# Changing an antibody Fv against 40S ribosomal protein S24

The target was 40S ribosomal protein S24: MNDTVTIRTRKFMSNRLLQRKQMVIDVLHPGKATVPKTEIREKLAIMYKTTPDVIFVFGFRTHFGGGKTTGFGMIYDSLDYAKKNEPKHRLARHGLYEKKKTSRKQRKECKNRMKKVRGTAKANVGAGKK

The starting binder was an antibody Fv: VH: EVQLVESGAEVKKPGSSVKVSCKASGDSFSEYIISWVRQAPGQGLEWMGGIFLILDKINYAQKFQGRVTITADESTSTAYMELSSLRSEDTAVYYCARENQDDSSSSYATLYMDVWGQGTTVTVSS VL: QSALTQPASVSGSLGQSVTISCTGSSSILGKGSGRSWYQQHPGKAPNLMIYDTKRASGVSNRFSGSKSGNTASLTISGLQAEDEADYYCSSLAKNYNDVFGGGTKLTVL

This is the structural model for those sequences.
């Protein structure tokens, strides 16, 4: 089956207060059912040369007649900024937040792991090098 | 239609720095991805890093992390690559290239370098 | 060792065909990413030939790209003396950085 899903972005803007880029996403999928958000995030990640974990997509509605769906996208400057500024329900949908019923030990382990990721992400982003 | 013009050849001493410029012609520089690729004599192409201007995002190859600085000046449509603490193995031709994306309705986007600068020869000798 | 493996050299006679392979390691971004091919003559900048399986504008139809699994291939038919050059493939690594293969020297006999 040919992959006919095309992603276009428009109304692109920088939100420096939340350290993210914001856009409207048009998904062109003639003859196909709703496109999974994970696929949309993966396509955007290649398109913008970044990892899917800083990309959040939501609010998709399919146009009358089908084949076109419009929604919103956020691309954060780093995973740390995403975890700080993105609503927790969207972080949970993307596997980046788990609602608390965890022990203090598990939270400490997660925090230690995030320190390692943050260091790597900061180096990759070239923080302070603009 | 787009062209990339790099600064002239440089001869440098070990331990110094070099900054190569890459001036783009045409509109829409703010939307460009500019990559820096080097090639030592008789060797292959080596990606050093790049800047995705619309995201203001800079990525570096791990090998060059800490020695390379990539910047851009949108008012002059010019990207820059600065390599510090030069050594003899840094003798190479340094290219800038614009990355573009396959705009077809096929699967995932393919990134490719469709415009290349003429190359800047940097010689590091004592 | 490069994350994209190409043969160091290939050769072919005038008028024949050659194929250059480009195989990605586990560090290369898998499904969905395409490979691009560049030709470089001595003393010149690289020139885009193929992106994914499509020819770049102005590239002869003697050049074709294909892919199967983790391997992309560049095929040059009807070899001409001017095809003698170095050929590089490129792709994205899992961290979304660009990667080049080690290059393949094509000799036309």

Numbering runs sequentially along each chain rather than by an antibody scheme. Binder residues are marked VH or VL, and all others belong to the target. The structures were computed, and the effects on binding are estimates that no experiment has tested.

The site centered on a target helix bearing Glu42, Lys43, Ile46, Met47 and Tyr48, followed by a loop from Lys49 to Thr51. In the starting model, VH Glu99 and VL Asp98 formed salt bridges with Lys49. CDR-H2 covered Phe12 and Tyr48, while CDR-H3 lay along the helix and reached Arg8.

Mutant 1. Changing VH isoleucine 33 to valine was predicted to leave the Fv better able to bind the target. This CDR-H1 isoleucine had rested against Lys49, whereas valine, one carbon smaller, made no steady contact. VH Phe52 gained packing against Met47, but the contacts did not clearly explain the benefit. The change was kept.

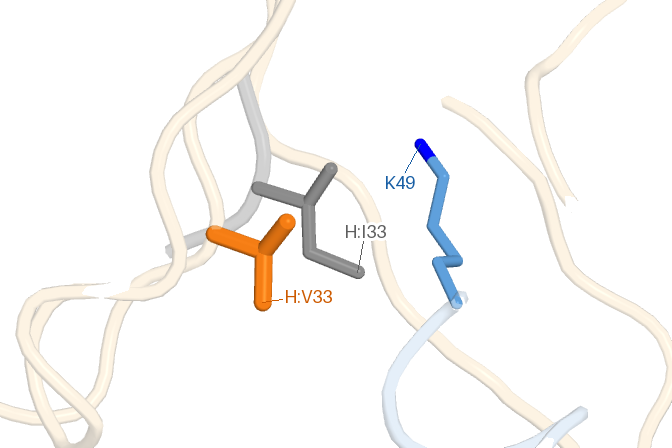
VH isoleucine 33 to valine beside target Lys49, with the old side chain gray, the new one orange and the target blue. In every panel, a dashed line is a polar contact in that particular model; the text follows the consensus of the predictions, so the two can differ.

Mutant 2. After VH alanine 109 was changed to valine, the complex was expected to form about as readily as with the best design so far. Alanine in CDR-H3 had only grazed Ile46, while valine reached Lys43, Ile46 and Met47. Other contacts came and went, with VH Gln101 losing its hydrogen bond to the Met47 backbone, so gains and losses may have canceled. Alanine stayed.

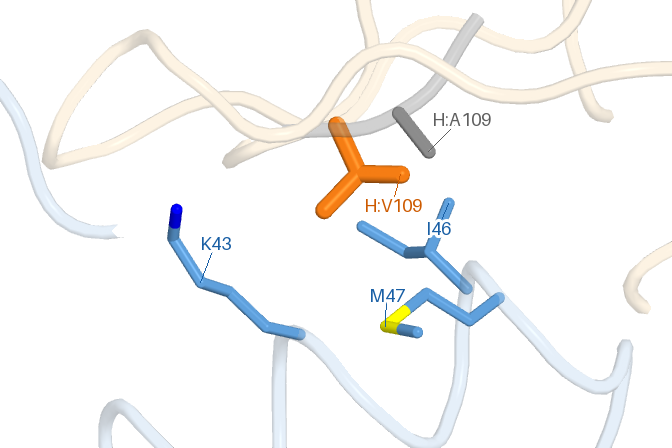
VH alanine 109 to valine, with target Lys43, Ile46 and Met47.

Mutant 3. With VH aspartate 103 changed to serine, the modeled Fv appeared to bind more tightly. This CDR-H3 position gave up a salt bridge with Arg8. Serine instead lay against Ile7 and hydrogen-bonded to its backbone, while its own backbone bonded to Lys43. A small hydroxyl side chain can approach a strand closely, which may have been worth more than the charge pair. Serine was carried forward.

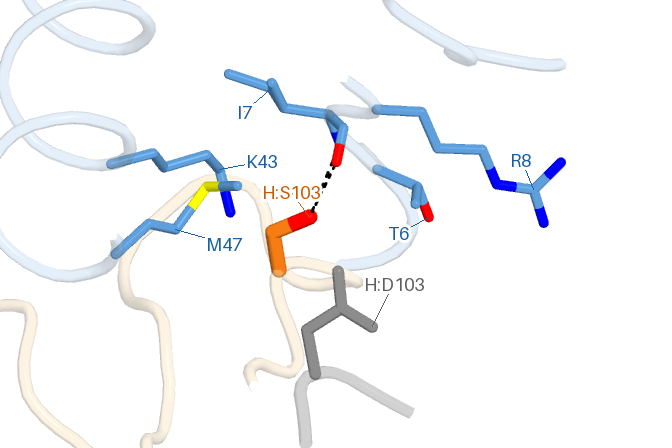
VH aspartate 103 to serine, with target Ile7, Arg8 and Lys43.

Mutant 4. Changing VH serine 105 to tyrosine was predicted to leave the Fv far less able to bind. Serine had only brushed Lys43. Tyrosine contacted Val5, Val35 and Glu39, adding a hydrogen bond to Glu39 and another between its backbone and that of Val5. However, VH Leu111 lost Met47, suggesting that fitting in the ring disturbed the rest of CDR-H3. The change was dropped.

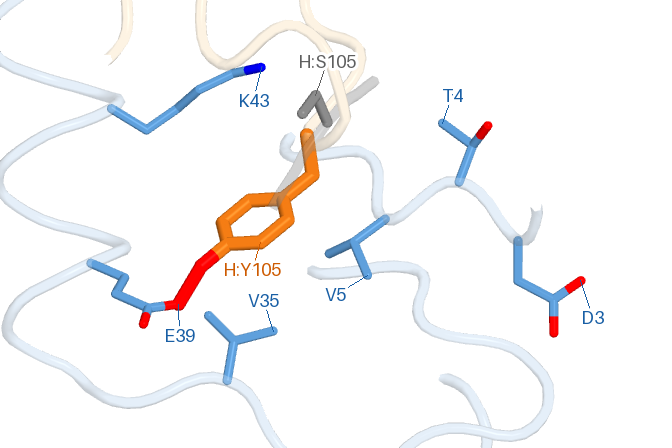
VH serine 105 to tyrosine, with target Val5, Val35, Glu39 and Lys43.

Mutant 5. After VH leucine 111 was changed to proline, the complex was expected to form much less readily. Leucine had nestled against Ile46, Met47 and Lys49. The mutant could not be placed reliably on the target, so its contacts were unknown. Proline restricts the backbone and lacks leucine's reach, either of which could have unsettled CDR-H3. Leucine was retained.

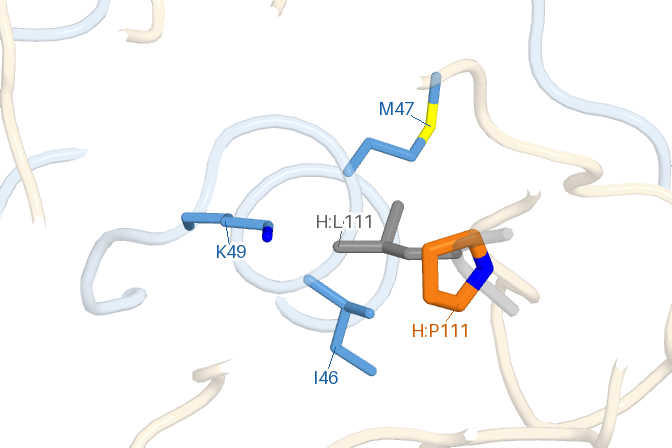
VH leucine 111 to proline, with target Ile46, Met47 and Lys49.

Mutant 6. With VH glutamine 101 changed to tryptophan and VH serine 103 to isoleucine, the modeled Fv appeared to bind far less tightly. Tryptophan still touched Met47 but lost glutamine's hydrogen bond to its backbone. Isoleucine lay against Thr6, Ile7 and Met47 without serine's bonds to Ile7 and Lys43, and VH Leu111 again lost Met47. Nonpolar bulk may have been a poor substitute for hydrogen bonds, though the blame could not be divided. Neither change was kept.

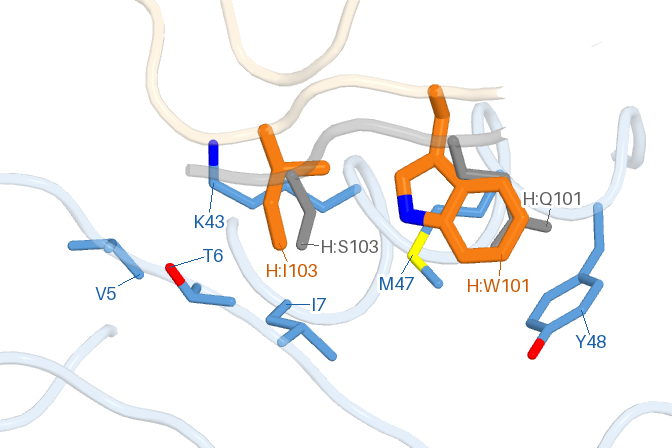
VH glutamine 101 to tryptophan and VH serine 103 to isoleucine, with target Thr6, Ile7, Lys43 and Met47.

Mutant 7. The mutant combining VH serine 106 to glycine with VL tyrosine 96 to phenylalanine was predicted to be less able to bind. VH position 106 had little target contact in either form. The CDR-L3 tyrosine had spanned Ala45, Ile46 and Lys49 through Pro52, but phenylalanine held only Lys49 and Thr50. VH Asp56 also lost a salt bridge with Arg16, and VH Asn59 a bond to the Lys49 backbone. Either the missing hydroxyl or glycine's flexibility could have contributed. Both changes were discarded.

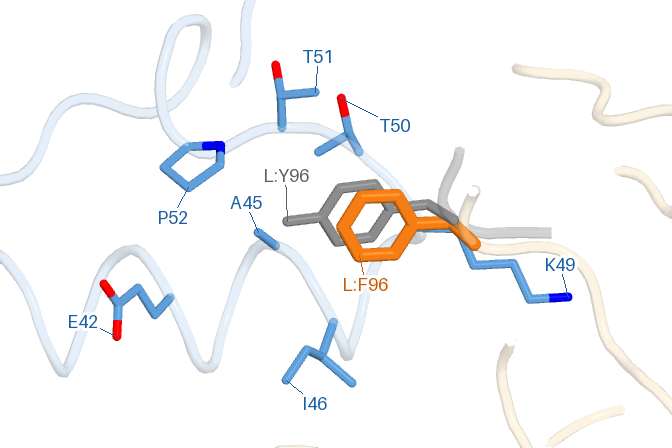
VL tyrosine 96 to phenylalanine, with target Ala45, Ile46 and Lys49 through Pro52.

Mutant 8. After VH aspartate 56 and VL tyrosine 96 were each changed to threonine, the complex was expected to form far less readily. The VH change removed the salt bridge with Arg16, and the VL change shrank a broad contact to a glancing touch on Lys49. Either loss may have outweighed the packing gained in CDR-H3. The pair was set aside.

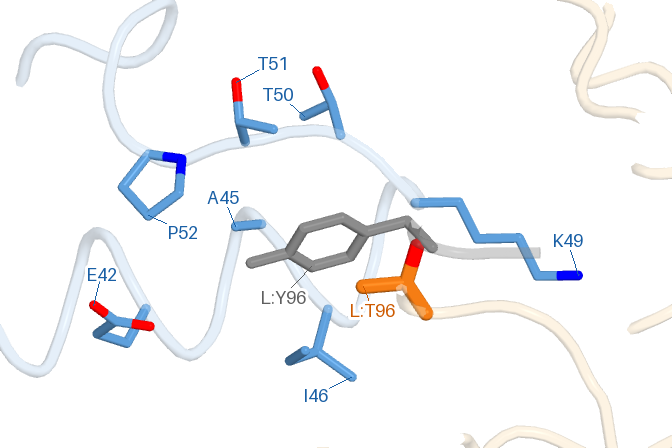
VL tyrosine 96 to threonine, with target Ala45, Ile46 and Lys49 through Pro52.

Mutant 9. With VH serine 104 changed to leucine, the modeled Fv appeared to bind much less tightly. Serine had skimmed Thr4 through Thr6 and Lys43. Leucine settled against Thr6, but VH Ser103 and VH Lys57 lost their hydrogen bonds to the backbones of Ile7 and Lys49, respectively, and VH Leu111 lost Met47. As at VH position 105, added bulk probably shifted the loop. Serine remained.

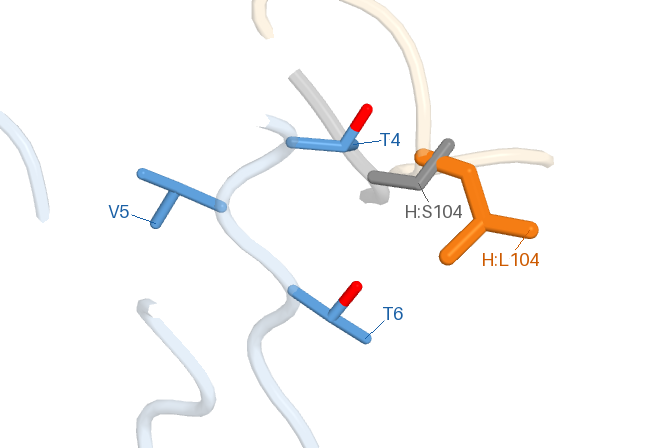
VH serine 104 to leucine, with target Thr4, Val5 and Thr6.

Mutant 10. Changing VH phenylalanine 52 to threonine and VH glutamine 101 to tyrosine was predicted to leave the Fv better able to bind. Phenylalanine had leaned on Tyr48 and Lys49, while threonine stayed against Tyr48 and hydrogen-bonded to its backbone. The new tyrosine kept glutamine's packing on Met47 but not its hydrogen bond. VH Ile54 now reached Tyr48, and VH Leu55 reached Thr50 and Ile75, although the VH Asp56 bridge to Arg16 and the VH Lys57 bond to Lys49 were lost. CDR-H2 may have settled closer, but neither change was tested alone. Both joined the best design so far.

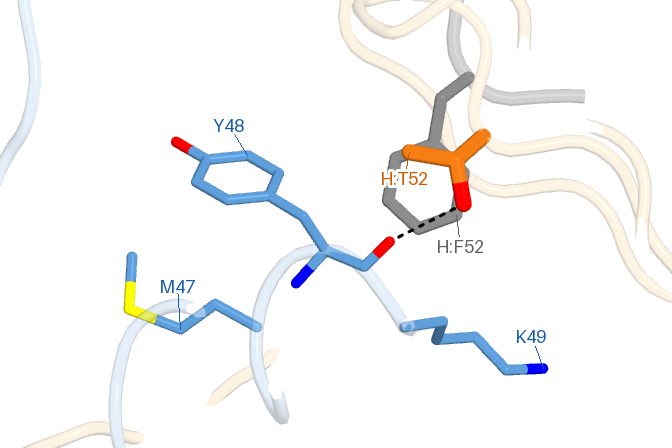
VH phenylalanine 52 to threonine, with target Met47, Tyr48 and Lys49.

Mutant 11. After VL glycine 32 was changed to tyrosine, the complex was expected to form about as readily. Glycine in CDR-L1 had scarcely reached Ile46. The new ring rested against Glu42, as VL Tyr96 now did too, but covering a charged residue may have offered little reward. Glycine stayed.

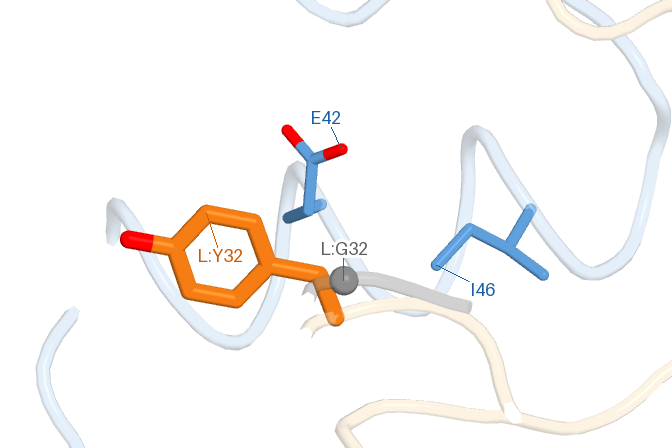
VL glycine 32 to tyrosine, with target Glu42 and Ile46.

Mutant 12. With VH serine 103 changed to threonine and VL tyrosine 96 to leucine, the modeled Fv appeared to bind about as tightly. Threonine preserved serine's hydrogen bonds and added packing against Lys43 and Met47. Leucine held only Lys49 and Thr50, giving up tyrosine's wider coverage and its hydrogen bond to Glu42. Elsewhere, VH Ser35 gained a bond to Lys49 and VL Leu29 lost Ile46. The changes may have offset each other or both been nearly neutral. Neither was adopted.

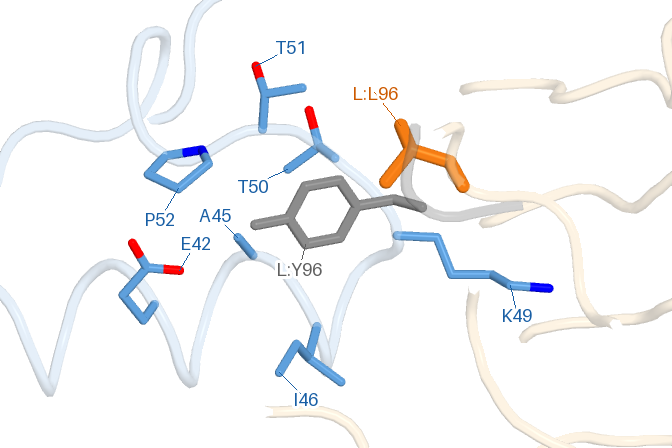
VL tyrosine 96 to leucine, with target Glu42, Ile46, Lys49 and Thr50.

Mutant 13. Changing VH alanine 109 to valine, now in the updated design, was predicted to leave the Fv about equally able to bind. Contact again spread from Ile46 to Lys43 and Met47. VH Ser106 gained bonds to Asp3 and Lys43, while the backbones of VH Ser103 and VH Tyr108 lost theirs to Lys43. Valine seemed once more to redistribute contacts without net benefit, and alanine was retained.

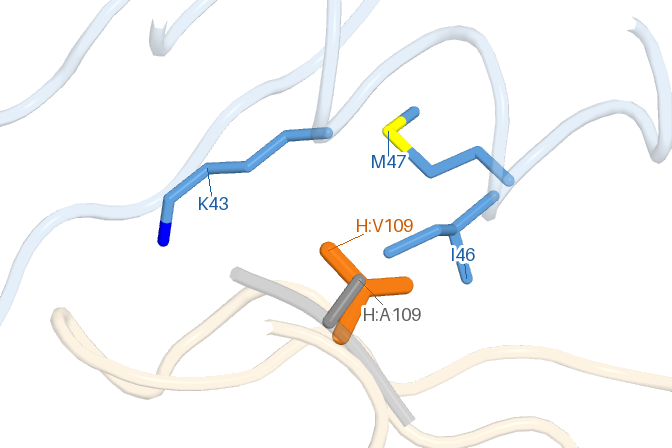
VH alanine 109 to valine beside target Lys43, Ile46 and Met47.

Mutant 14. After VH valine 33 was changed back to isoleucine, the complex was expected to form about as readily. Valine had lightly touched Met47 and Lys49, and isoleucine restored firmer contact with Lys49. Valine's advantage in mutant 1 may therefore have depended on its surroundings, perhaps on the since-replaced VH Phe52. Valine stayed.

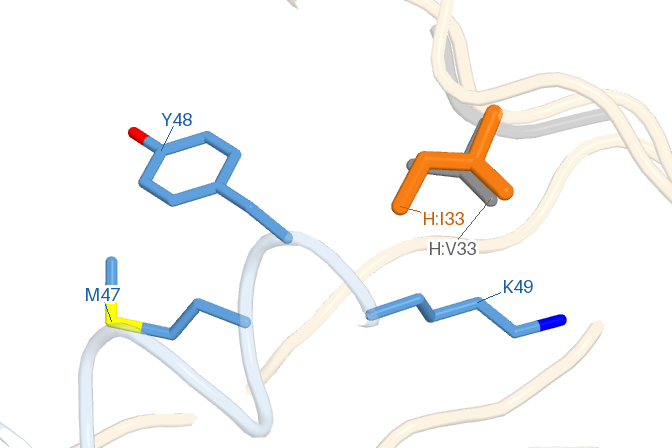
VH valine 33 to isoleucine, with target Met47, Tyr48 and Lys49.

Mutant 15. With VH leucine 111 changed to tyrosine, the modeled Fv appeared to bind far less tightly. Tyrosine kept leucine's packing on Ile46 and Lys49, but not Met47, and hydrogen-bonded to the backbones of Ile46 and Met47. Meanwhile, VH Thr52 lost its bond to Tyr48, and VH Tyr108 lost its Glu42 packing and its bond to Lys43. The larger ring probably disturbed the fit along the helix. The change was dropped.

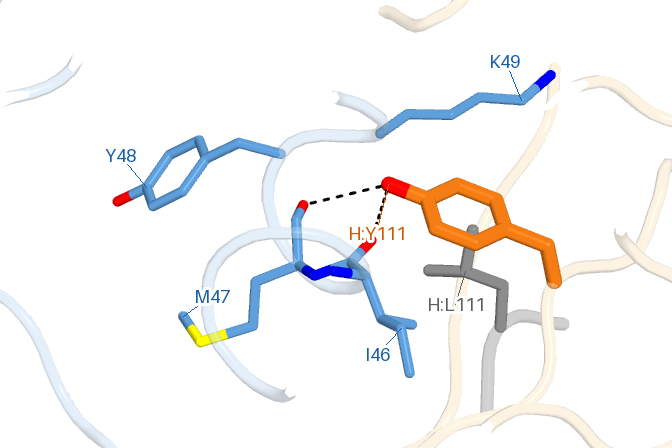
VH leucine 111 to tyrosine, with target Ile46 through Lys49.

The best design overall was mutant 10, predicted to bind far better than the start. Its changes, all in VH, were isoleucine 33 to valine, phenylalanine 52 to threonine, glutamine 101 to tyrosine and aspartate 103 to serine.

Its sequence was: VH: EVQLVESGAEVKKPGSSVKVSCKASGDSFSEYVISWVRQAPGQGLEWMGGITLILDKINYAQKFQGRVTITADESTSTAYMELSSLRSEDTAVYYCARENYDSSSSSYATLYMDVWGQGTTVTVSS VL: QSALTQPASVSGSLGQSVTISCTGSSSILGKGSGRSWYQQHPGKAPNLMIYDTKRASGVSNRFSGSKSGNTASLTISGLQAEDEADYYCSSLAKNYNDVFGGGTKLTVL

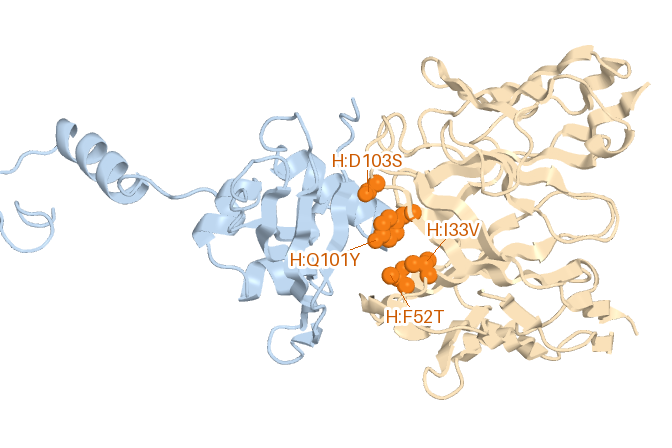
The final complex, with the target pale blue, the binder pale orange and the side chains that differ from the start as orange spheres.

The predictions favored a binder that paired Lys49 with acidic side chains, VH Glu99 and VL Asp98, and covered the neighboring nonpolar surface. In the confidently modeled final interface, hydrophobic VH Ile54 and VH Leu55 covered Phe12 and Tyr48, while VH Leu111 met Ile46, Met47 and Lys49. VL Tyr96 spanned helix and loop, although leucine was tolerated there alongside VH Thr103. The models also favored a small hydroxyl side chain at VH position 103, bonded to the Ile7 backbone, and VH Thr52 together with VH Tyr101. They argued against bulky residues at VH positions 104 and 105 and against proline or tyrosine at VH position 111. Extra contact at VH position 109 or VL position 32 brought no predicted gain, so a new contact was best judged together with its effect on the rest of the interface.